Mutating a minibinder against the toxin RelE

The target is RelE from Cyanophyceae, the toxin of a toxin-antitoxin addiction module. The sequence used here, possibly a single domain, is: MVIKSKYLIQLHKLINIEDLPLLPSEVRTDFQKYQQILSLNPYQTYEIPSHNLSGKLVNCRALEIDQNQVVYRLVYRVYEVPAPKRILILSFAEHDLAYAKAKERK

The site combines a helix, a strand near the N-terminus with the segment leading into it, and a proline-containing loop. Facing it is a three-helix minibinder of 65 residues, which starts as: DEELIRAFILSPEGFRANQLLAQHLDKHGPEGPESVDRAKDRMFELAVQQGAEAALRFVEEFVAQ

A model of the two together, with the target as the first chain:
């Protein structure tokens, strides 16, 4: 056996309205893949680097997504309890903007 | 069965099922989390036993109630 709860992926309400429209299509196209990776394991994100955040963003993590010489971040918060486990994606944008938005949205 | 669960999560059906369950949880708030958690467990059982389409169909029916 075997089957463990995996993570449900929730999006902050502004992701589709503000964040995704500002991303280049090449970056935006991979958003589904990033959600699937996070659903499997938000701490071991396979081939995509990620790290814990601190300060105002404690309990959040960020995926490190660099494309076309631009540094992007996908910022998310992990909720282990109560069940079901879930991840809230707070922002997906260029580095500084991603952290600023995540702090406002947390 | 872990490999099958991983394959389901990475499939189009797994992505859509996750979206539906997450939206259902948002709509029903804290009153529904046990029901969604049980549905998630059943979804994974069906994915292993009957495949990705069966699991997605179950979730579609669950959220339509």
């Amino acid at each position: 056996m075997v089957i463990k709860s995996k993570y449900l992926i929730q999006l902050h309400k502004l992701i589709n309205i503000e964040d995704l429209p500002l991303l280049p299509s090449e970056v935006r196209t991979d958003f589904q893949k990033y959600q699937q990776i996070l659903s499997l394991n938000p701490y071991q994100t396979y081939e995509i680097p990620s790290h814990n955040l601190s300060g105002k963003l404690v309990n959040c993590r960020a995926l490190e997504i660099d494309q076309n010489q631009v540094v992007y971040r996908l910022v998310y918060r992990v909720y282990e309890v109560p069940a079901p486990k879930r991840i809230l994606i707070l922002s997906f944008a260029e580095h500084d903007l991603a952290y600023a938005k995540a702090k406002e949205r947390k | 069965d872990e490999e099958l669960i991983r394959a389901f999560i990475l499939s189009p059906e797994g992505f859509r099922a996750n979206q539906l369950l997450a939206q259902h949880l948002d709509k029903h708030g804290p009153e529904g989390p046990e029901s969604v958690d049980r549905a998630k467990d059943r979804m994974f059982e069906l994915a292993v036993q009957q495949g990705a389409e069966a699991a997605l169909r179950f979730v579609e029916e669950f959220v339509a109630q």

All structures and binding outcomes here are computed predictions, not measurements. Each trial starts from the best design so far, and its mutations carry forward only if they improve on it.

Trial 1 is Leu10Ser, in the binder's first helix. Leu10 rests against target Gln36 and Leu40, and its backbone hydrogen bonds to Gln36. The prediction marks Leu10Ser as strongly affinity-reducing. The variant has no reliable placement on the target. Serine has the same backbone to offer, so the likely cause is the missing nonpolar side chain. Leu10 stays.

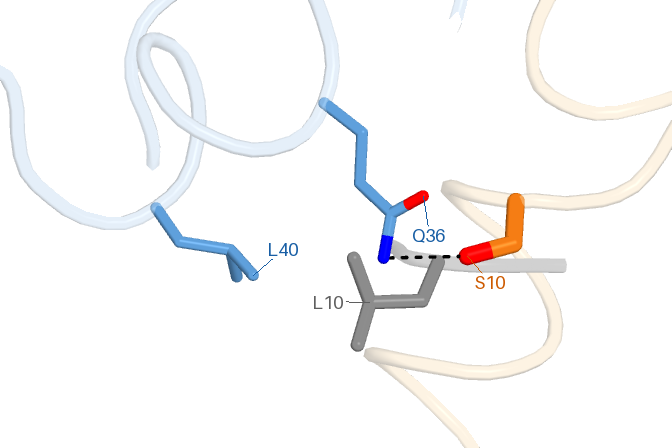
Leu10Ser beside target Gln36 and Leu40, with the old side chain gray, the new one orange and target residues blue. Here and below, any dashes link polar atoms that lie close in one sampled model; some don't hold up in repeat predictions, and the text doesn't count them.

Trial 2 pairs Ile5Arg with Asp41Glu. Binder Ile5, in the first helix, lies against target Ile3, while Asp41, in the third, has no consistent partner. The pair is a large predicted loss for binding. Arg5 only grazes target Ile3 and Lys4, and Glu41 leans on Lys4. Binder Asn18 loses its hydrogen bond to target Ser39, although some packing appears nearby. The interface seems to shift, and neither mutation can be blamed alone.

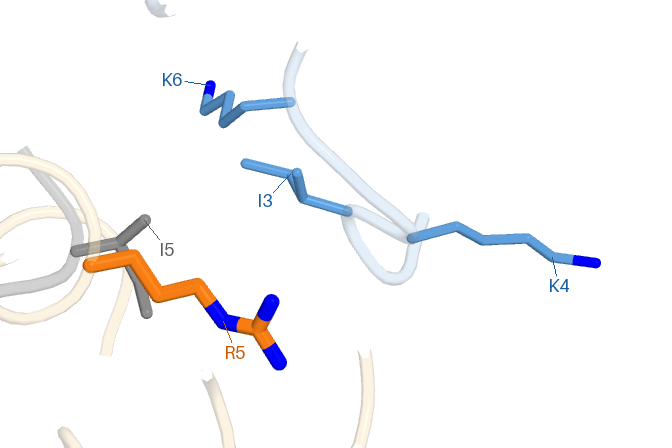
Ile5Arg with target Ile3, Lys4 and Lys6.

Trial 3 is Ile9Thr. Binder Ile9, in the first helix, touches target Lys6 and Leu40 and makes a backbone hydrogen bond to Gln36. Ile9Thr makes predicted binding stronger and is carried forward. Threonine, similarly branched but smaller and more polar, keeps only the Leu40 contact. The contacts do not explain the gain.

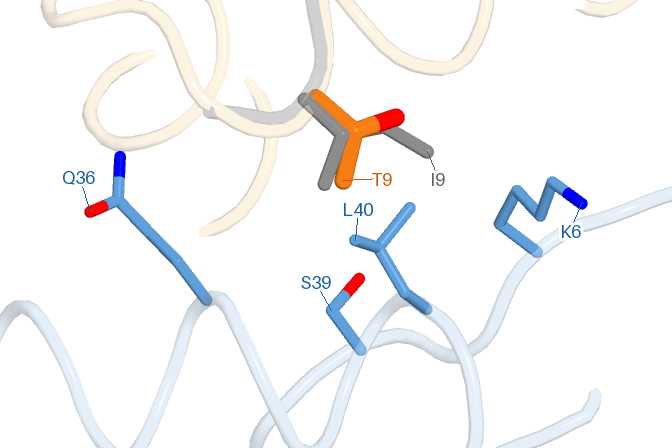
Ile9Thr with target Lys6, Gln36, Ser39 and Leu40.

Trial 4 is Glu2Asp. In the current design, Glu2 at the start of the first helix forms a salt bridge with target Lys6. The Glu2Asp variant is predicted to bind about as strongly as the best design so far. The shorter aspartate gives up the bridge and just brushes target Ile3, which suggests that this charge pair contributes little. Glu2 stays.

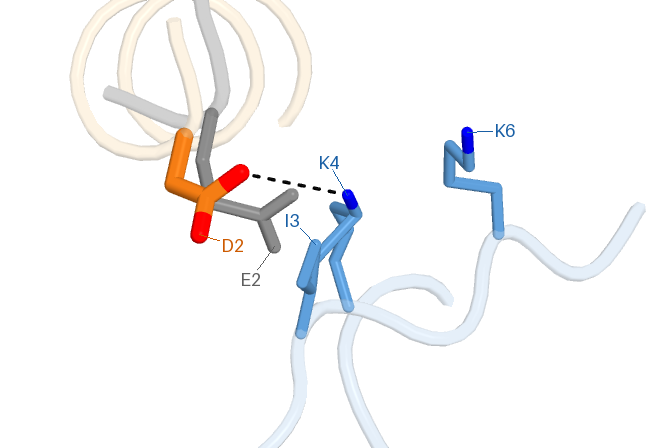
Glu2Asp with target Ile3, Lys4 and Lys6.

Trial 5 combines Thr9Ile and His24Ser. Binder Thr9 touches target Leu40, and His24, in the second helix, has no lasting target contact. In this binder, the pair boosts predicted binding, and both are kept. Binder Ile9 recovers its contacts with target Lys6 and Gln36. Ser24 stays clear of the target, but the backbone of nearby Ala22 gains a hydrogen bond to target Gln10. The design now differs from the start only by His24Ser, so the net gain points to that mutation, perhaps through how the helix sits.

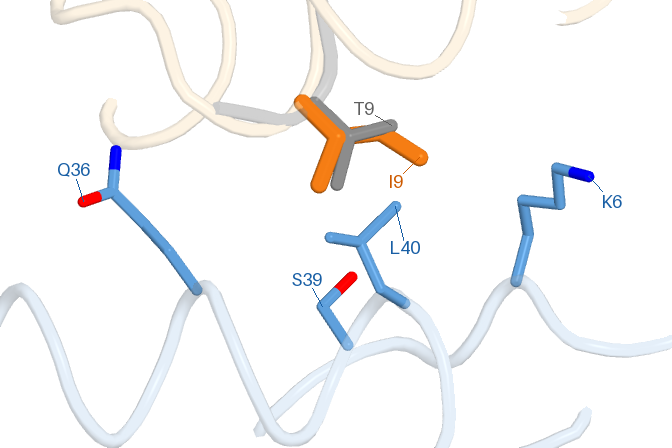
Thr9Ile with target Lys6, Gln36, Ser39 and Leu40.

Trial 6 is Ala22Leu, at the second-helix residue whose backbone bonds to target Gln10. Ala22Leu is computed to be strongly affinity-reducing. No dependable bound arrangement emerges. Alanine probably lets the helix approach the target strand more closely than a bulky leucine allows, and it is retained.

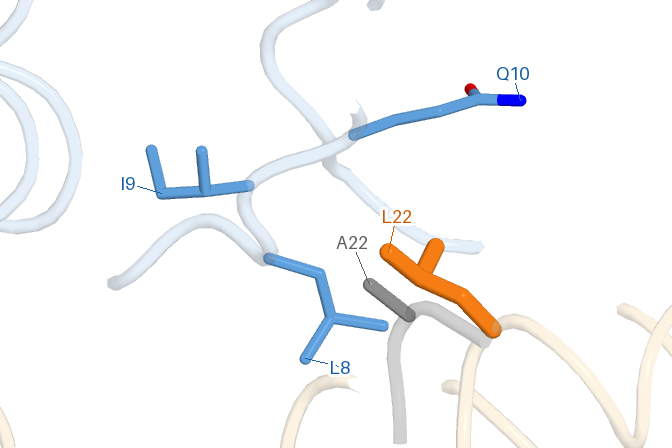
Ala22Leu with target Leu8, Ile9 and Gln10.

Trial 7 is Pro12Asn. Pro12 begins the binder's second helix and makes no regular contact with the target. Pro12Asn is a predicted gain for binding and is adopted. The new amide hydrogen bonds to target Gln32, plausibly extending the hold along the polar side of the target helix. Other shifts may contribute: binder Asp37 gains a salt bridge to target Lys4, and binder Ile5 and Lys40 meet target Ile3 and Pro84, respectively. Binder Leu10 loses its packing against target Gln36.

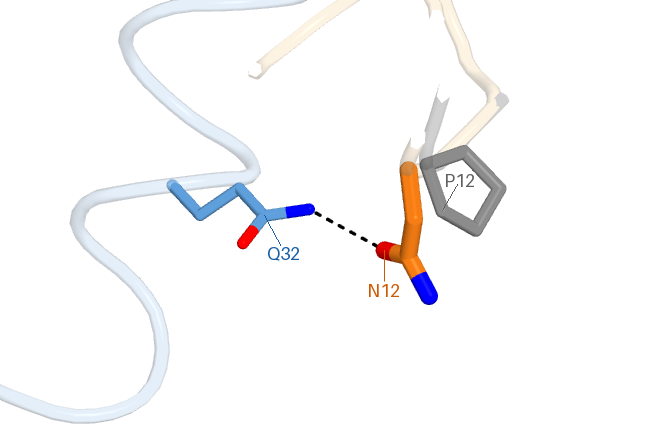
Pro12Asn with target Gln32.

Trial 8 is Glu34Arg, a charge reversal at a third-helix position with no settled target contact. Glu34Arg makes modelled binding essentially no different. Arginine finds no partner either, so charge probably matters little at this spot. Glu34 stays.

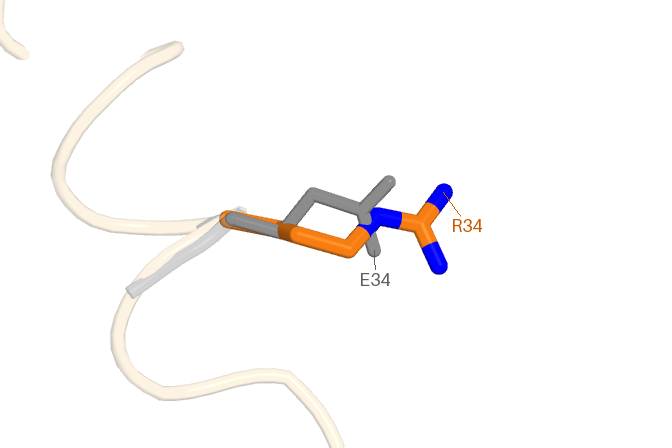
Glu34Arg, with no target residue near enough to be drawn.

Trial 9 is Phe15Gln. The ring of Phe15, in the binder's second helix, lies across target Gln32, Gln35 and Gln36. In the prediction, this variant binds far less strongly than the best design so far. It cannot be placed on the target with confidence. Glutamines are polar, but their methylenes and flat amides offer a surface for an aromatic ring, and another flexible glutamine probably covers it poorly. Phe15 stays.

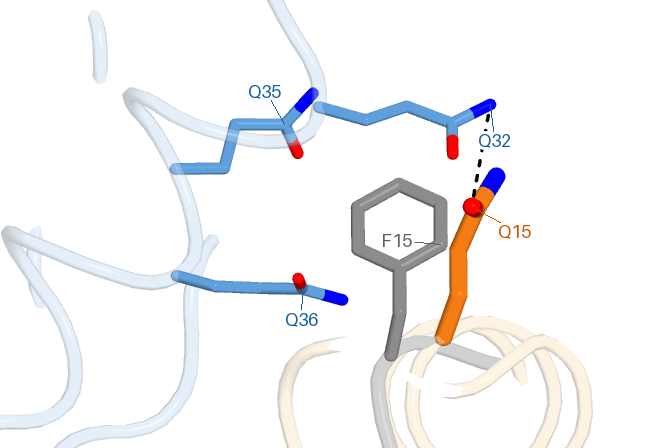
Phe15Gln with target Gln32, Gln35 and Gln36.

Trial 10 joins Ser11Asp and Pro33Leu. Ser11, in the loop between the first two binder helices, bonds through its backbone to target Gln36. Pro33, in the third helix, skims target Ala83 and Pro84. In this binder, the pair sharply reduces predicted binding. Leu33 settles against target Pro84, but Asp11 loses the Gln36 bond. The binder's salt bridges to target Lys4 also go, as does the bond from Ala22 to target Gln10. A disturbed binder loop is one possible cause, though the two mutations are not separated.

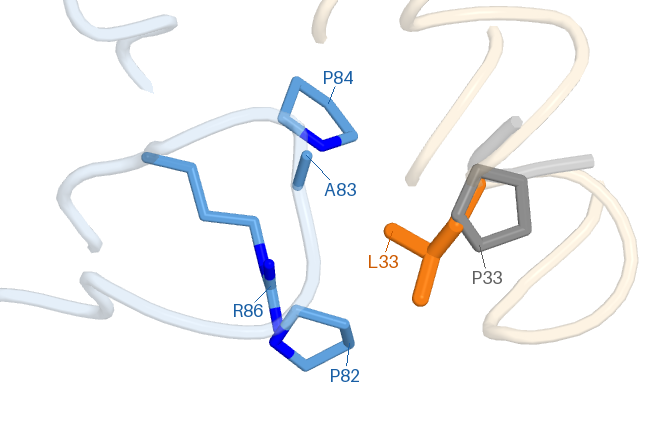
Pro33Leu with target Pro82, Ala83, Pro84 and Arg86.

Trial 11 joins Ile5Gln and Pro33Tyr. Binder Ile5 rests on target Ile3, and Pro33 still only skims target Ala83 and Pro84. The prediction marks the pair as affinity-enhancing, and both carry forward. Gln5 lies along target Lys6 and hydrogen bonds to it. Tyr33 covers target Pro82 and Pro84 and hydrogen bonds to Arg86. Aromatic rings pair well with prolines, and the new contacts apparently outweigh several losses, including the bridge from binder Asp37 to target Lys4. The share due to each mutation is unknown.

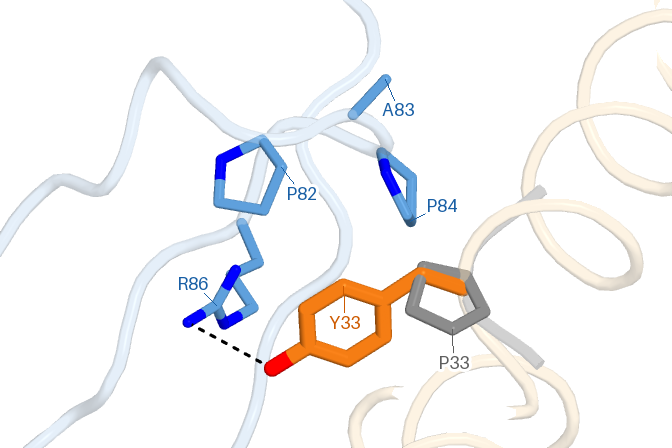
Pro33Tyr with target Pro82, Ala83, Pro84 and Arg86.

Trial 12 makes Leu21Val and Leu25Asn, one turn apart on the second helix. Both leucines touch target Leu8, and Leu25 also reaches target Gln10 and Pro84. Together they are a large computed loss for binding. No trustworthy complex results. Shortening one side chain and making the other polar likely strips the hydrophobic cover from target Leu8, though either change might dominate. Both leucines stay.

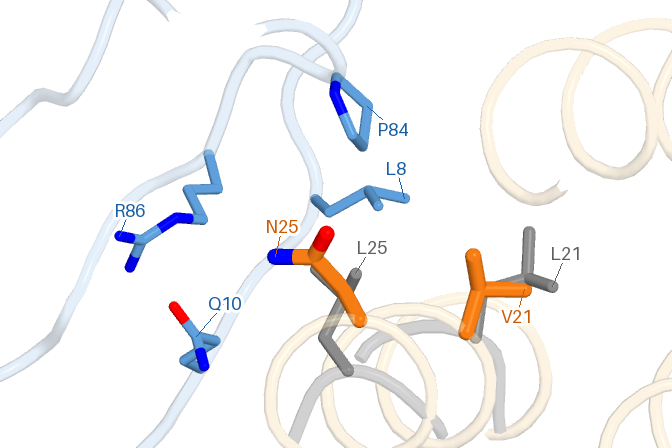
Leu21Val and Leu25Asn with target Leu8, Gln10, Pro84 and Arg86.

Trial 13 is Asp37Asn. Asp37, in the binder's third helix, sits against target Ala83 and Pro84. The mutation leaves predicted binding about the same. Asparagine keeps both contacts, suggesting that shape matters more than charge beside this part of the loop. Asp37 is retained.

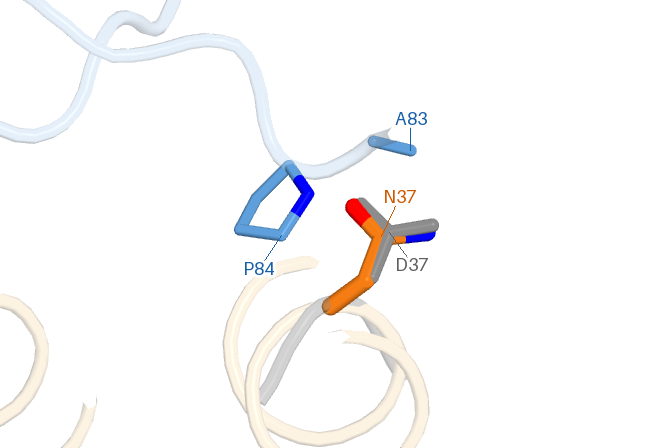
Asp37Asn with target Ala83 and Pro84.

Trial 14 combines Ala22Ile and Asp26Thr. Both second-helix residues meet target Gln10, Ala22 by packing and Asp26 by a hydrogen bond. The variant is expected to bind much less strongly than the best design so far. Ile22 spreads over target Leu8, Ile9 and Gln10, while Thr26 hardly reaches Gln10. Binder Asn18 loses its bonds to target Tyr7 and Ser39, and binder Leu25 leaves target Leu8. Bulk at position 22 may displace the helix, but the lost Asp26 bond could matter too. Neither mutation is kept.

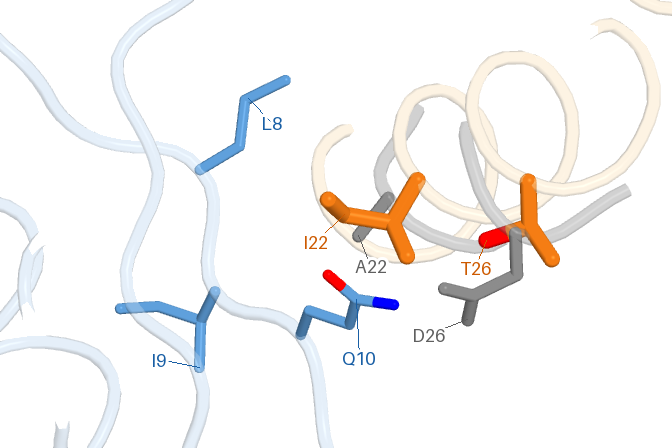
Ala22Ile and Asp26Thr with target Leu8, Ile9 and Gln10.

Trial 15 is Leu21Gln, changing one of the binder leucines that rest on target Leu8. In this binder, Leu21Gln greatly reduces modelled binding. The variant's position on the target is uncertain. Glutamine is of similar size but polar, so the position appears to need nonpolar packing, consistent with trial 12. Leu21 stays.

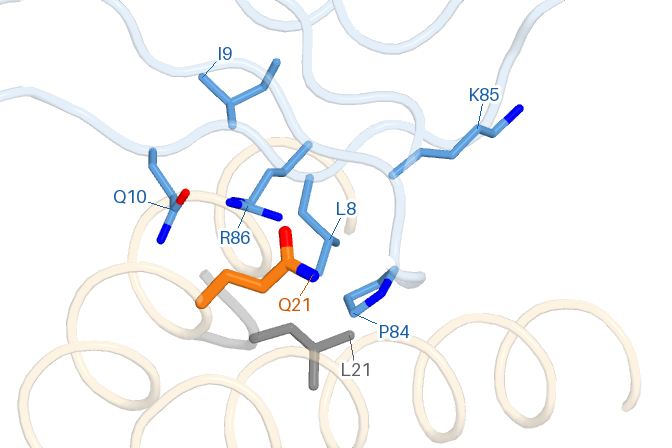
Leu21Gln, overlaid on the earlier design's pose, with target Leu8, Ile9, Gln10, Pro84, Lys85 and Arg86.

Trial 16 is Tyr33Trp. Binder Tyr33 lies on target Pro82 and Pro84 and hydrogen bonds to Arg86. Tyr33Trp is computed to be roughly affinity-neutral. Tryptophan keeps both proline contacts and trades the hydrogen bond for packing against Arg86, which binder Leu25 now touches too. Either aromatic ring seems to suit this loop. Tyr33 stays.

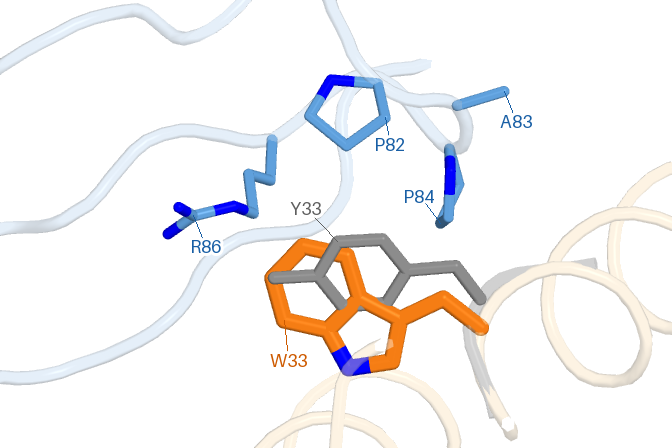
Tyr33Trp with target Pro82, Ala83, Pro84 and Arg86.

Trial 17 pairs Ser11Lys with Ala22Leu. The binder's Ser11 backbone bonds to target Gln36, and its Ala22 touches target Gln10. The pair is a large predicted loss for binding and is dropped. No convincing docked structure appears. Ala22Leu alone has that effect in trial 6, so little can be inferred about lysine at position 11.

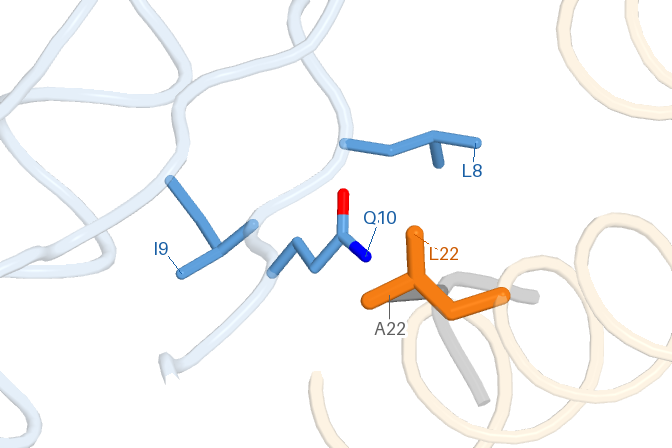
Ala22Leu with target Leu8, Ile9 and Gln10.

Trial 18 is Ala22Leu alone, in a design that now carries Gln5, Asn12 and Tyr33. Binder Ala22 sits against target Gln10. The mutation makes predicted binding much weaker. Again the binder finds no reliable placement, so the improvements elsewhere apparently cannot offset crowding at the target strand. Ala22 stays.

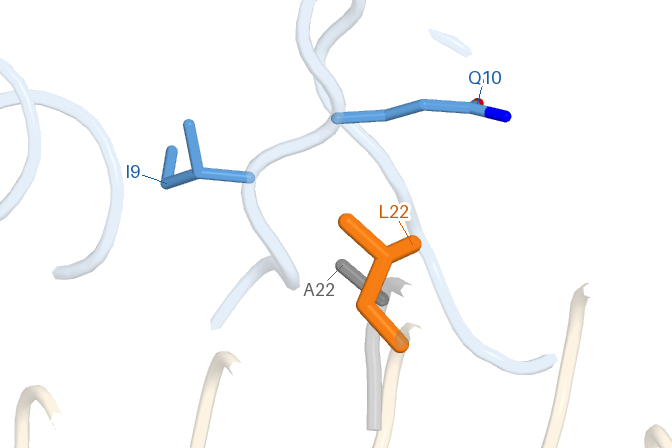
Ala22Leu with target Ile9 and Gln10.

The best design overall comes from trial 11 and carries Ile5Gln, Pro12Asn, His24Ser and Pro33Tyr. It is predicted to bind far better than the start, with a confidently modelled interface. Its sequence is: DEELQRAFILSNEGFRANQLLAQSLDKHGPEGYESVDRAKDRMFELAVQQGAEAALRFVEEFVAQ

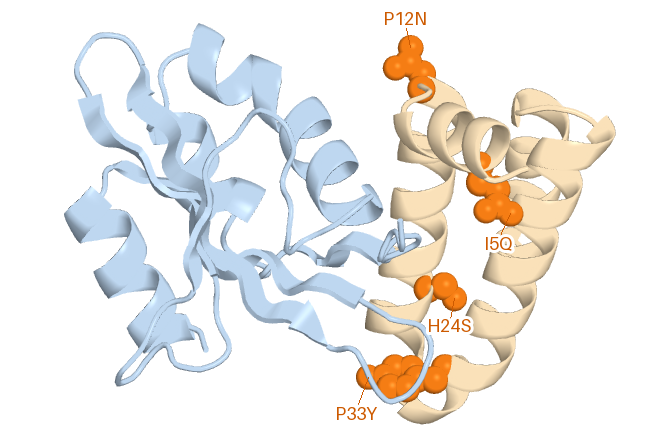
The final complex, with the target pale blue, the binder pale orange and the side chains that differ from the start as orange spheres.

Against this target, the predictions favor a binder whose second helix lies close along the target strand. That means leucines at binder positions 21 and 25 over target Leu8, and a small alanine at 22 facing target Gln10. Binder Asn18 hydrogen bonds to the backbone of target Tyr7 and Ile9 and to Ser39, and binder Asp26 bonds to Gln10, though positions 18, 25 and 26 are never tested alone. On the target helix, the favored residues are a nonpolar Leu10 against target Leu40, an aromatic Phe15 across the glutamines, and Asn12 as a hydrogen-bond partner for target Gln32.

At the edges, the predictions favor tyrosine or tryptophan at binder position 33 against the target's prolines, together with Gln5 beside target Lys6. Binder Ser24 seems to help indirectly, while positions 2, 34 and 37 tolerate the changes tried and position 9 accepts isoleucine or threonine. The changes to avoid are polar replacements at binder positions 10, 15 and 21 and added bulk at 22. Charged residues at 11 and arginine at 5 are doubtful, since they appear only in double mutants with poor predicted binding.